# Fitting a nanobody to a PC4 domain protein

A tryptophan stands out at this binding site, on a strand among valine, leucine and lysine side chains. Beside it, a helix mixes greasy residues with charged ones. The target is a transcriptional coactivator p15 (PC4) C-terminal domain-containing protein from Eubacteriales, and the binder is a 124-residue nanobody.

Target sequence: MADFKNKAAKMGGQSFVVDIKCKQNHTWQGNVTWVEQKKTLPFRSALELLKLMDSAMEAMAPEEEKPEDWQ

Starting nanobody: QVQLVESGGGSVQAGGSLRLSCAASGSISSIKLMAWFRQAPGKGREGVAVIGDLTYYADAVKGRFTISQDNAKNTLYLQMNSLKPEDTAMYYCAATTSRNFFNALSDPGLYDYWGQGTQVTVSS

Predicted complex (target, then binder):
């Protein structure tokens, strides 16, 4: 399968602007903007922030073909 | 294939409540997001609420509507409180294999599976 390098080269990175507003109970809260799509969502914890960014990365990746290096 | 069947629509006076249900069946293990959309006469289909790992609402319904799931029953719910005449619409259940929350309420094209819709009518 000779195309993996070409697919990786065509995928640009994705950018997020995170505006974090700490609360008294030590949870991260704020807004995350997915720069390339110009979309903003709130998050109420660090875990939510990570889930949102992961969801955007997954949505932009073509079905990623994992390397066959299962050592 | 995924089948989605809505129920619970009806007529109610302003200030009232309704609970919509959406039963999902078929090959549902690949579904990542489920949502409610609505379409009022003469308008486009608009996102109301979405649930997956996270939950998001349209501004117009925040604080009044609650989306939830019962995974044991494969059922999606929409609890609608403090209903207004502006909430009058055909309500649709939708499902997708995408995890893209950023487009989940703004892009009906994200969703591969749709129910037939259930009518909600709110009179003043």
């Amino acid at each position: 399968m000779a195309d993996f390098k070409n697919k990786a080269a065509k995928m640009g990175g994705q950018s997020f602007v995170v505006d974090i507003k700490c609360k008294q109970n030590h949870t991260w809260q704020g807004n995350v903007t997915w720069v390339e799509q110009k979309k903003t969502l709130p998050f109420r914890s660090a875990l939510e922030l990570l889930k949102l960014m992961d969801s955007a990365m997954e949505a932009m990746a073509p079905e990623e073909e994992k390397p066959e290096d299962w050592q | 294939q995924v089948q989605l069947v809505e129920s619970g629509g009806g007529s109610v006076q302003a200030g009232g409540s309704l609970r919509l249900s959406c039963a999902a069946s078929g090959s549902i293990s690949s579904i990542k997001l489920m949502a409610w959309f609505r379409q009022a006469p003469g308008k486009g289909r608009e996102g109301v609420a979405v649930i997956g790992d996270l939950t998001y609402y349209a501004d117009a319904v925040k604080g009044r509507f609650t989306i939830s799931q019962d995974n044991a029953k494969n059922t999606l719910y929409l609890q609608m409180n403090s209903l207004k005449p502006e909430d009058t619409a055909m309500y649709y259940c939708a499902a997708t294999t995408s995890r893209n929350f950023f487009n989940a309420l703004s892009d009906p094209g994200l969703y591969d599976y749709w129910g037939q819709g259930t009518q909600v009518t709110v009179s003043s």

All structures and binding outcomes here are computed predictions, with no assay behind them. Numbering is sequential along each chain, without an antibody scheme.

The nanobody meets the target through its CDR2 loop, around Leu54, and its CDR3 loop, around Phe102. Each trial mutates the best nanobody so far, called the reference.

## Trial 1: Y56V, R99K and F101G

Binder Tyr56 touches target Leu41, Pro42 and Leu52, binder Arg99 pairs with target Asp54 and Glu58, and binder Phe101 leans on target Leu52. Is predicted binding gained or reduced with Y56V, R99K and F101G?

Predicted binding is greatly reduced, and no reliable pose emerges. Losing both rings may uncover the leucine, though the mutations cannot be separated here.

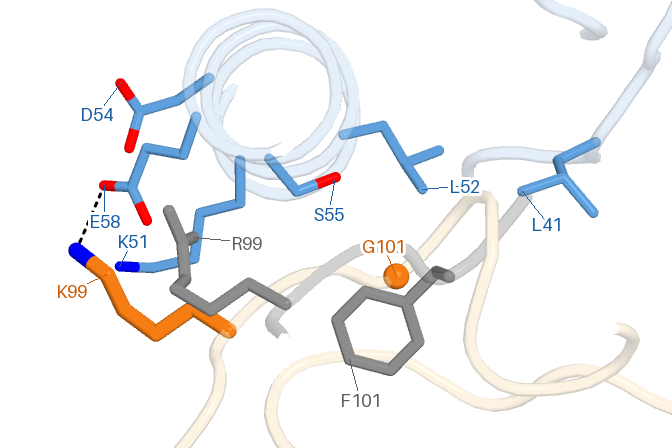
R99K and F101G, with old side chains gray, new ones orange, and target residues including Leu52, Asp54 and Glu58 blue. These views use one predicted model apiece and draw its polar contacts as dashes; some don't hold up in repeat predictions, and the text doesn't count them.

## Trial 2: R99K

Besides its salt bridges, binder Arg99 lies against target Ser55 and hydrogen-bonds to it through the backbone. Is R99K alone an improvement or a regression?

Neither: it is predicted to perform on par, so arginine stays. Lysine keeps the bridge to target Asp54 and still touches Ser55 and Glu58. The Glu58 bridge and the backbone bond disappear, apparently at little cost.

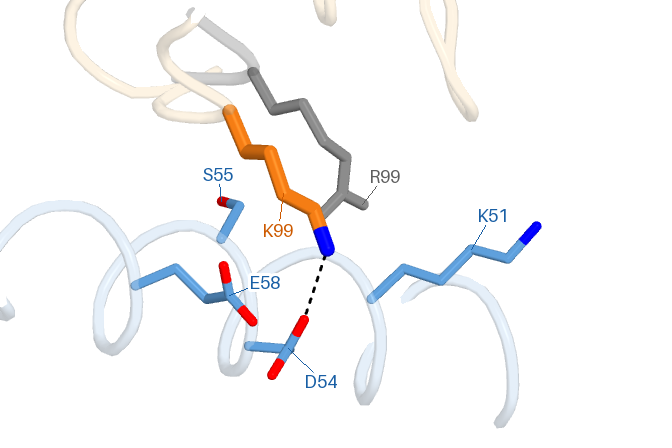
R99K beside target Lys51, Asp54, Ser55 and Glu58.

## Trial 3: S106Y

In CDR3, Ser106 hydrogen-bonds to target Lys39. Would one expect S106Y to bind less well?

No, comparable binding is expected, and serine remains. Tyrosine rests against the lysine instead, perhaps an even trade for the hydrogen bond.

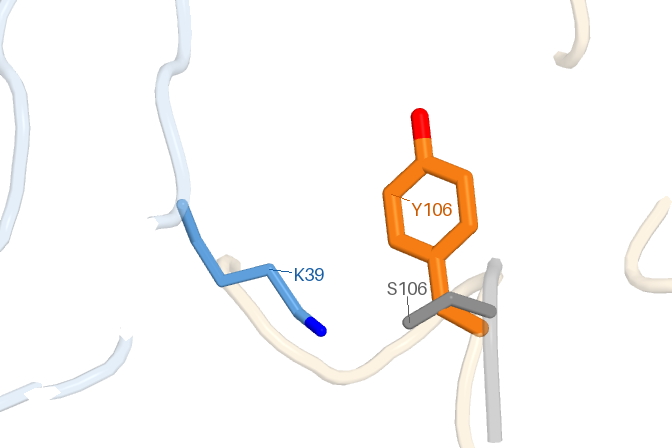
S106Y beside target Lys39.

## Trial 4: Y56F

Binder Tyr56 covers target Leu41, Pro42 and Leu52 and hydrogen-bonds to the proline's backbone. Is Y56F, which removes the hydroxyl, predicted to make a better binder?

Yes, it is predicted to bind better and becomes the reference. Phenylalanine keeps the packing without the bond, while binder Arg99 gains a hydrogen bond to the backbone of target Lys51. Burying a hydroxyl means stripping away its water, a cost the old bond may not repay.

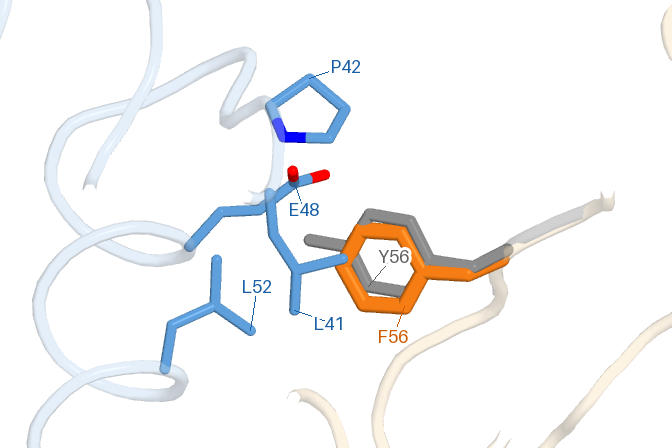
Y56F among target Leu41, Pro42, Glu48 and Leu52.

## Trial 5: F56L, F101R and F102D

Binder Phe56, Phe101 and Phe102 all touch target Leu52, and the last also reaches target Val32, Trp34, Lys39, Leu41 and Ala56. Are F56L, F101R and F102D together expected to be affinity-enhancing, affinity-reducing or neutral?

They are predicted to reduce affinity sharply, leaving the pose uncertain. The likely trouble is placing charges against a largely hydrophobic surface.

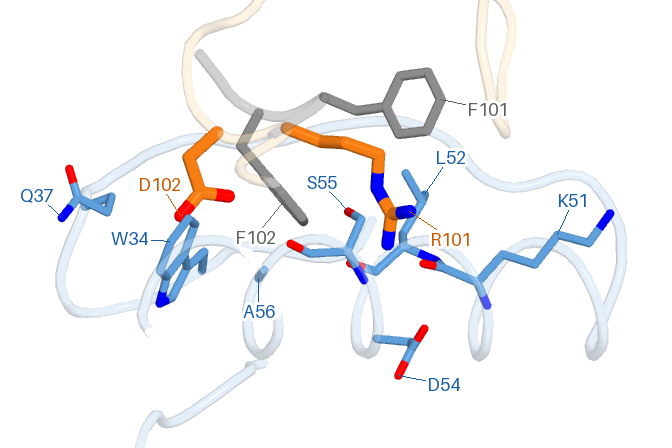
F102D and F101R, laid onto the earlier design's pose, near target Trp34, Leu52, Ser55 and Ala56.

## Trial 6: L54W

Binder Leu54 nestles against Glu48, Lys51 and Leu52 on the target helix. Is modelled binding gained or reduced with L54W?

Modelled binding falls steeply. The nanobody cannot be placed with confidence, but tryptophan's double ring is plausibly too bulky here.

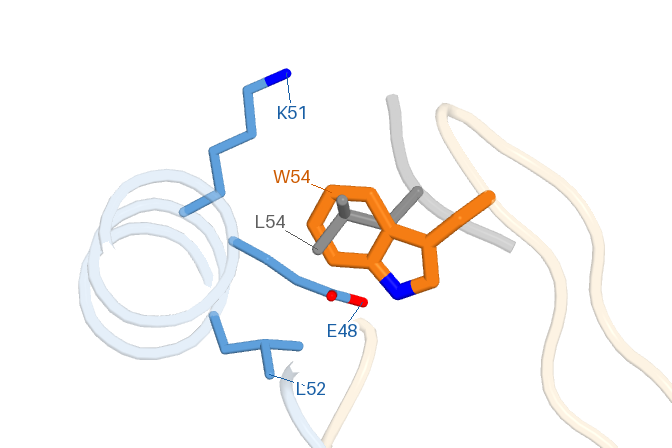
L54W against target Glu48, Lys51 and Leu52.

## Trial 7: N100R

Binder Asn100 touches only target Ala59. Is N100R an improvement or a regression?

It is a large predicted regression, without a dependable pose. That modest contact does not explain the loss, though a long, charged side chain may simply not fit.

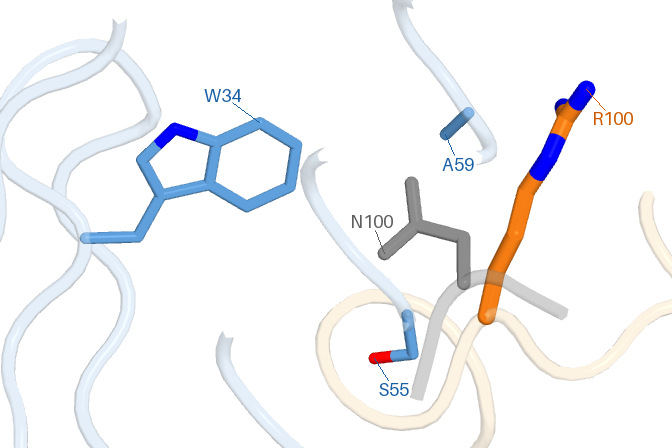
N100R near target Trp34, Ser55 and Ala59.

## Trial 8: L54I, F56L and R99S

Binder Leu54 and Phe56 share target Leu52, while binder Arg99 bridges to target Asp54 and Glu58. Is the variant with L54I, F56L and R99S expected to bind less well?

Yes, weaker binding is predicted, and the new contacts are uncertain. Reshaping CDR2 while shortening arginine to serine probably sacrifices packing, but no single mutation can be blamed.

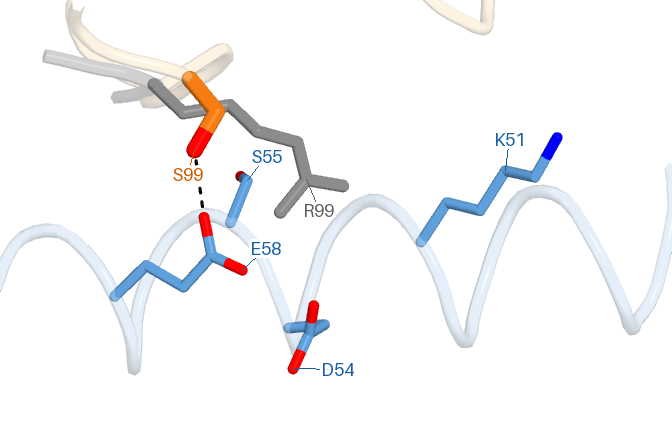
R99S beside target Lys51, Asp54, Ser55 and Glu58.

## Trial 9: F56L, S98A and F101Y

Binder Phe56 spans target Leu41, Pro42 and Leu52. In CDR3, Ser98 has no steady partner and Phe101 touches target Leu52. Are F56L, S98A and F101Y predicted to make a better binder?

Yes, the prediction improves, and all three enter the reference. Binder Leu56 touches only target Leu41, the alanine still lacks a steady contact, and the tyrosine adds target Ser55. Elsewhere, binder Asp53 gains packing and a backbone hydrogen bond with target Lys51, and binder Asn103 meets target Lys39. The loops may settle better, though the credit cannot be divided.

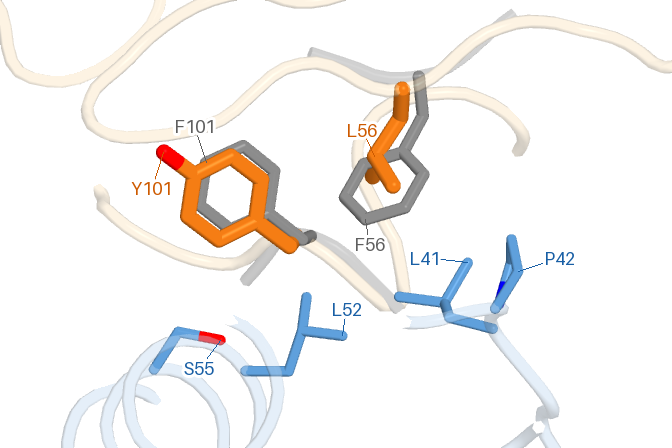
F101Y and F56L with target Leu41, Pro42, Leu52 and Ser55.

## Trial 10: L54F, L56I and F102L

Binder Leu54 sits on the target helix, and binder Leu56 on target Leu41. Binder Phe102 occupies the pocket by target Trp34, now reaching target Phe16 too. Do L54F, L56I and F102L enhance computed affinity, reduce it or leave it alone?

They greatly reduce predicted affinity, and no convincing pose remains. An underfilled pocket and crowding at the helix could both contribute.

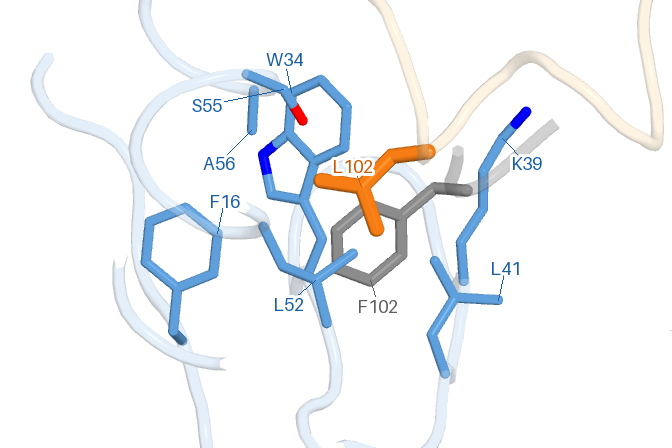
F102L among target residues including Phe16, Trp34, Leu41 and Leu52.

## Trial 11: L54F

Binder Leu54 still contacts target Glu48, Lys51 and Leu52. Is modelled binding gained or reduced with L54F alone?

Predicted binding is reduced. The ring touches the same residues, but binder Asp53 and Arg99 lose their hydrogen bonds with target Lys51. The extra bulk probably nudges these neighbours out of position.

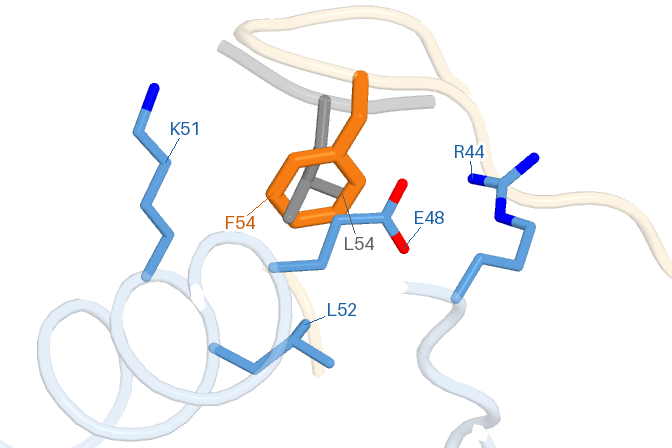
L54F beside target Arg44, Glu48, Lys51 and Leu52.

## Trial 12: D53E, R99K and Y101V

Binder Asp53 and Arg99 both hydrogen-bond with target Lys51, and binder Tyr101 covers target Leu52 and Ser55. Are D53E, R99K and Y101V an improvement or a regression?

They are a severe computed regression, with no trustworthy pose. Since R99K alone is tolerated in an earlier design, suspicion falls on the lost ring, the longer acid or the combination.

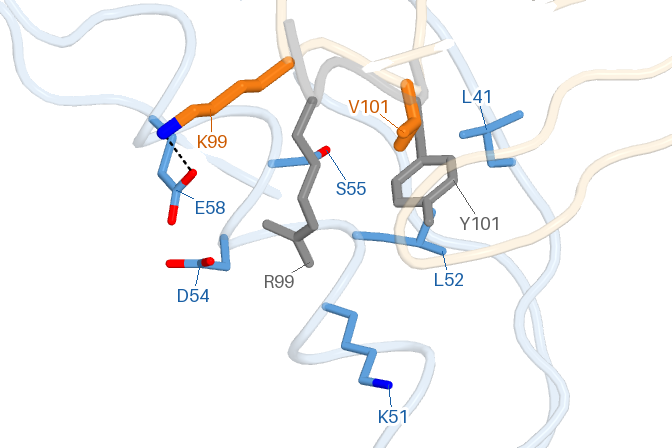
R99K and Y101V near target Lys51, Leu52, Asp54, Ser55 and Glu58.

## Trial 13: F102W

Binder Phe102 is surrounded by target Phe16, Val32, Trp34, Lys39, Leu41, Leu52 and Ala56. Would one expect F102W to bind less well?

No, better binding is expected, and this becomes the reference. Tryptophan gives up target Phe16 but adds Thr40 and Ser55. Its ring NH hydrogen-bonds to the backbone of target Leu52, and its own backbone bonds to target Lys39. The larger ring seems to fill the pocket while satisfying its polar group.

Nearby, binder Leu56 reaches target Pro42, and binder Arg99 and Tyr101 gain backbone bonds to target Ser55. Target Lys39 loses its packing with binder Asn103 and its bond to binder Ser106.

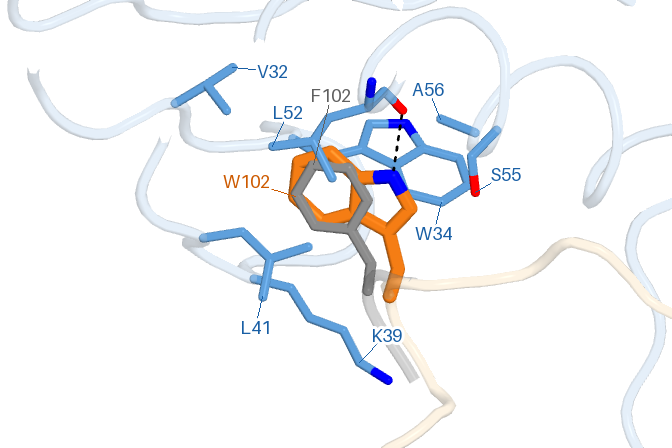
F102W among target residues including Val32, Trp34, Lys39 and Leu52.

## Trial 14: L54R

Binder Leu54 lies among target Glu48, Lys51 and Leu52. Is the L54R version expected to be a better binder?

No, it is predicted to be far poorer, and its placement is unresolved. Arginine could in principle pair with the glutamate, but its length and the nearby positive lysine probably count against it.

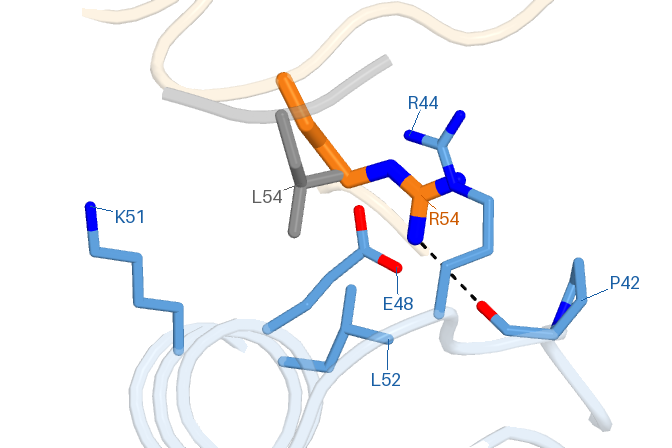
L54R near target Arg44, Glu48, Lys51 and Leu52.

## Trial 15: R99Y

Binder Arg99 bridges to target Asp54 and Glu58 and hydrogen-bonds with target Lys51 and Ser55. Is R99Y expected to be affinity-enhancing, affinity-reducing or neutral?

It is predicted to be neutral, so arginine stays. Tyrosine lies across target Asp54, Ser55 and Glu58 and keeps the backbone bond to Ser55. Packing apparently compensates for the lost salt bridges and Lys51 bond.

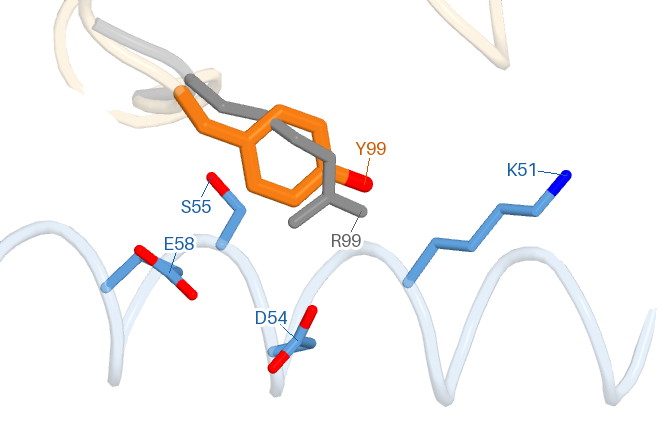
R99Y beside target Lys51, Asp54, Ser55 and Glu58.

## Trial 16: D53G, T55D and W102Y

Binder Asp53 and Thr55 hydrogen-bond to target Lys51 and Arg44 respectively, while binder Trp102 fills the pocket. Is predicted binding gained or reduced with D53G, T55D and W102Y?

Computed binding is much reduced, with no settled pose. Glycine may loosen CDR2, aspartate may disturb threonine's bonding, and tyrosine may fit the pocket poorly, but none is tested alone.

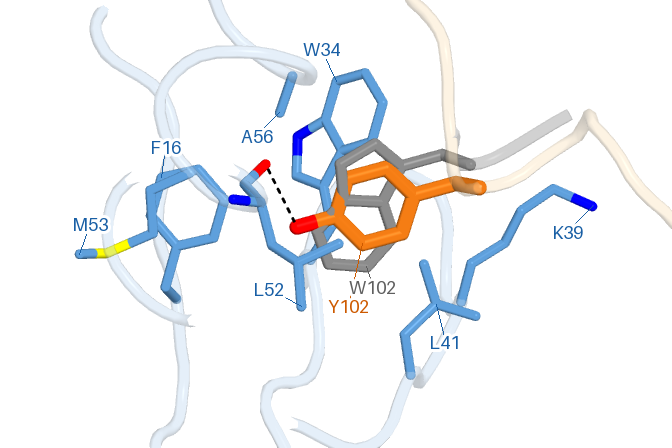
W102Y among target residues including Phe16, Trp34, Leu52 and Met53.

## Trial 17: Y101F

Binder Tyr101 rests on target Leu52, its backbone bonding to target Ser55. Is Y101F an improvement or a regression?

Neither: the predictions are on par, and tyrosine is kept. Phenylalanine preserves both interactions, suggesting that the hydroxyl is dispensable.

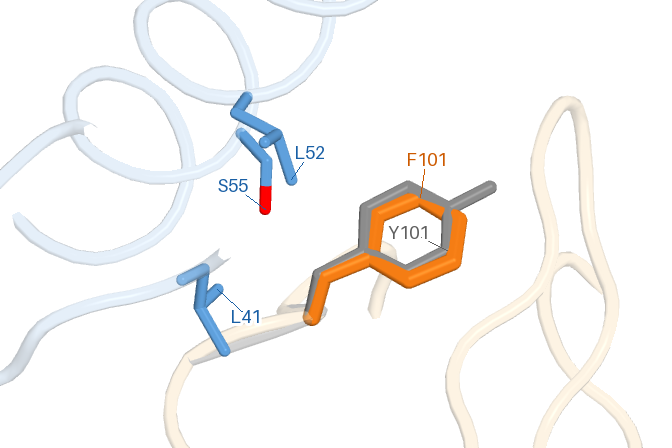
Y101F beside target Leu41, Leu52 and Ser55.

## Trial 18: L54F, Y101F and N103E

Binder Leu54 and Tyr101 sit against the target helix, and binder Asn103 hydrogen-bonds to target Lys39. Is the variant with L54F, Y101F and N103E expected to bind less well?

Yes, far weaker binding is predicted. Both phenylalanines keep the old contacts, binder Phe101 adds packing on target Ser55, and the glutamate forms a salt bridge with target Lys39. However, binder Asp53 and Trp102 lose their backbone bonds to target Lys51 and Lys39, and binder Leu56 leaves target Pro42. L54F probably contributes, given its effect alone, but may not explain the whole loss.

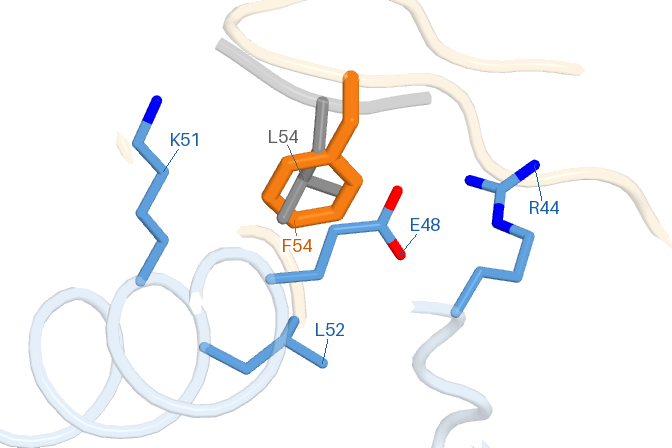
L54F with target Arg44, Glu48, Lys51 and Leu52.

## The resulting nanobody

The best design comes from trial 13. It carries Y56L, S98A, F101Y and F102W relative to the start and is predicted to bind far better, with a confidently modelled interface.

Final sequence: QVQLVESGGGSVQAGGSLRLSCAASGSISSIKLMAWFRQAPGKGREGVAVIGDLTLYADAVKGRFTISQDNAKNTLYLQMNSLKPEDTAMYYCAATTARNYWNALSDPGLYDYWGQGTQVTVSS

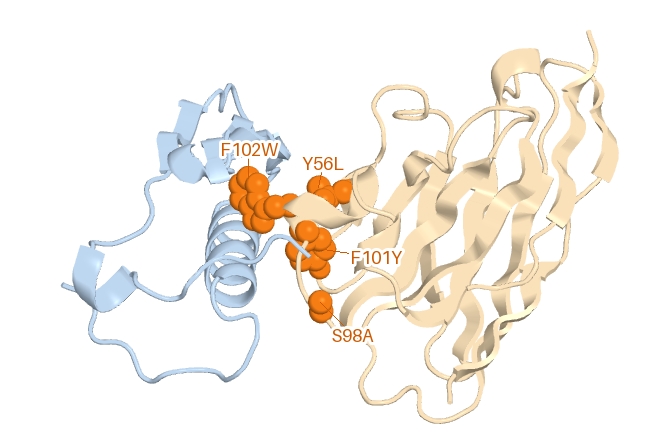
The whole final complex, with the target pale blue, the binder pale orange and side chains that differ from the start as orange spheres.

## What this target wants

The predictions favor tryptophan at binder position 102, wedged between the target's Trp34 strand and its helix, where it combines broad packing with hydrogen bonds. Leucine, tyrosine and aspartate appear there only in combinations that fare badly.

At binder position 54, they favor a compact leucine against target Glu48, Lys51 and Leu52. Phenylalanine, tryptophan and arginine each weaken predicted binding. Binder position 56 suits a hydrophobic side chain over target Leu41 and Pro42: phenylalanine beats tyrosine, and leucine works as part of a favorable combination.

Along the target helix, binder position 101 accepts tyrosine or phenylalanine, while position 99 accepts arginine, lysine or tyrosine, suggesting that reach matters more there than charge. Asparagine is strongly preferred to arginine at binder position 100.

Finally, the predictions favor keeping the surrounding hydrogen bonds, from binder Asp53, Thr55 and Trp102 to target Lys51, Arg44 and Lys39 respectively. They argue against putting charge on the hydrophobic patch, stripping the rings from CDR3, or adding bulk that costs neighbouring residues their contacts.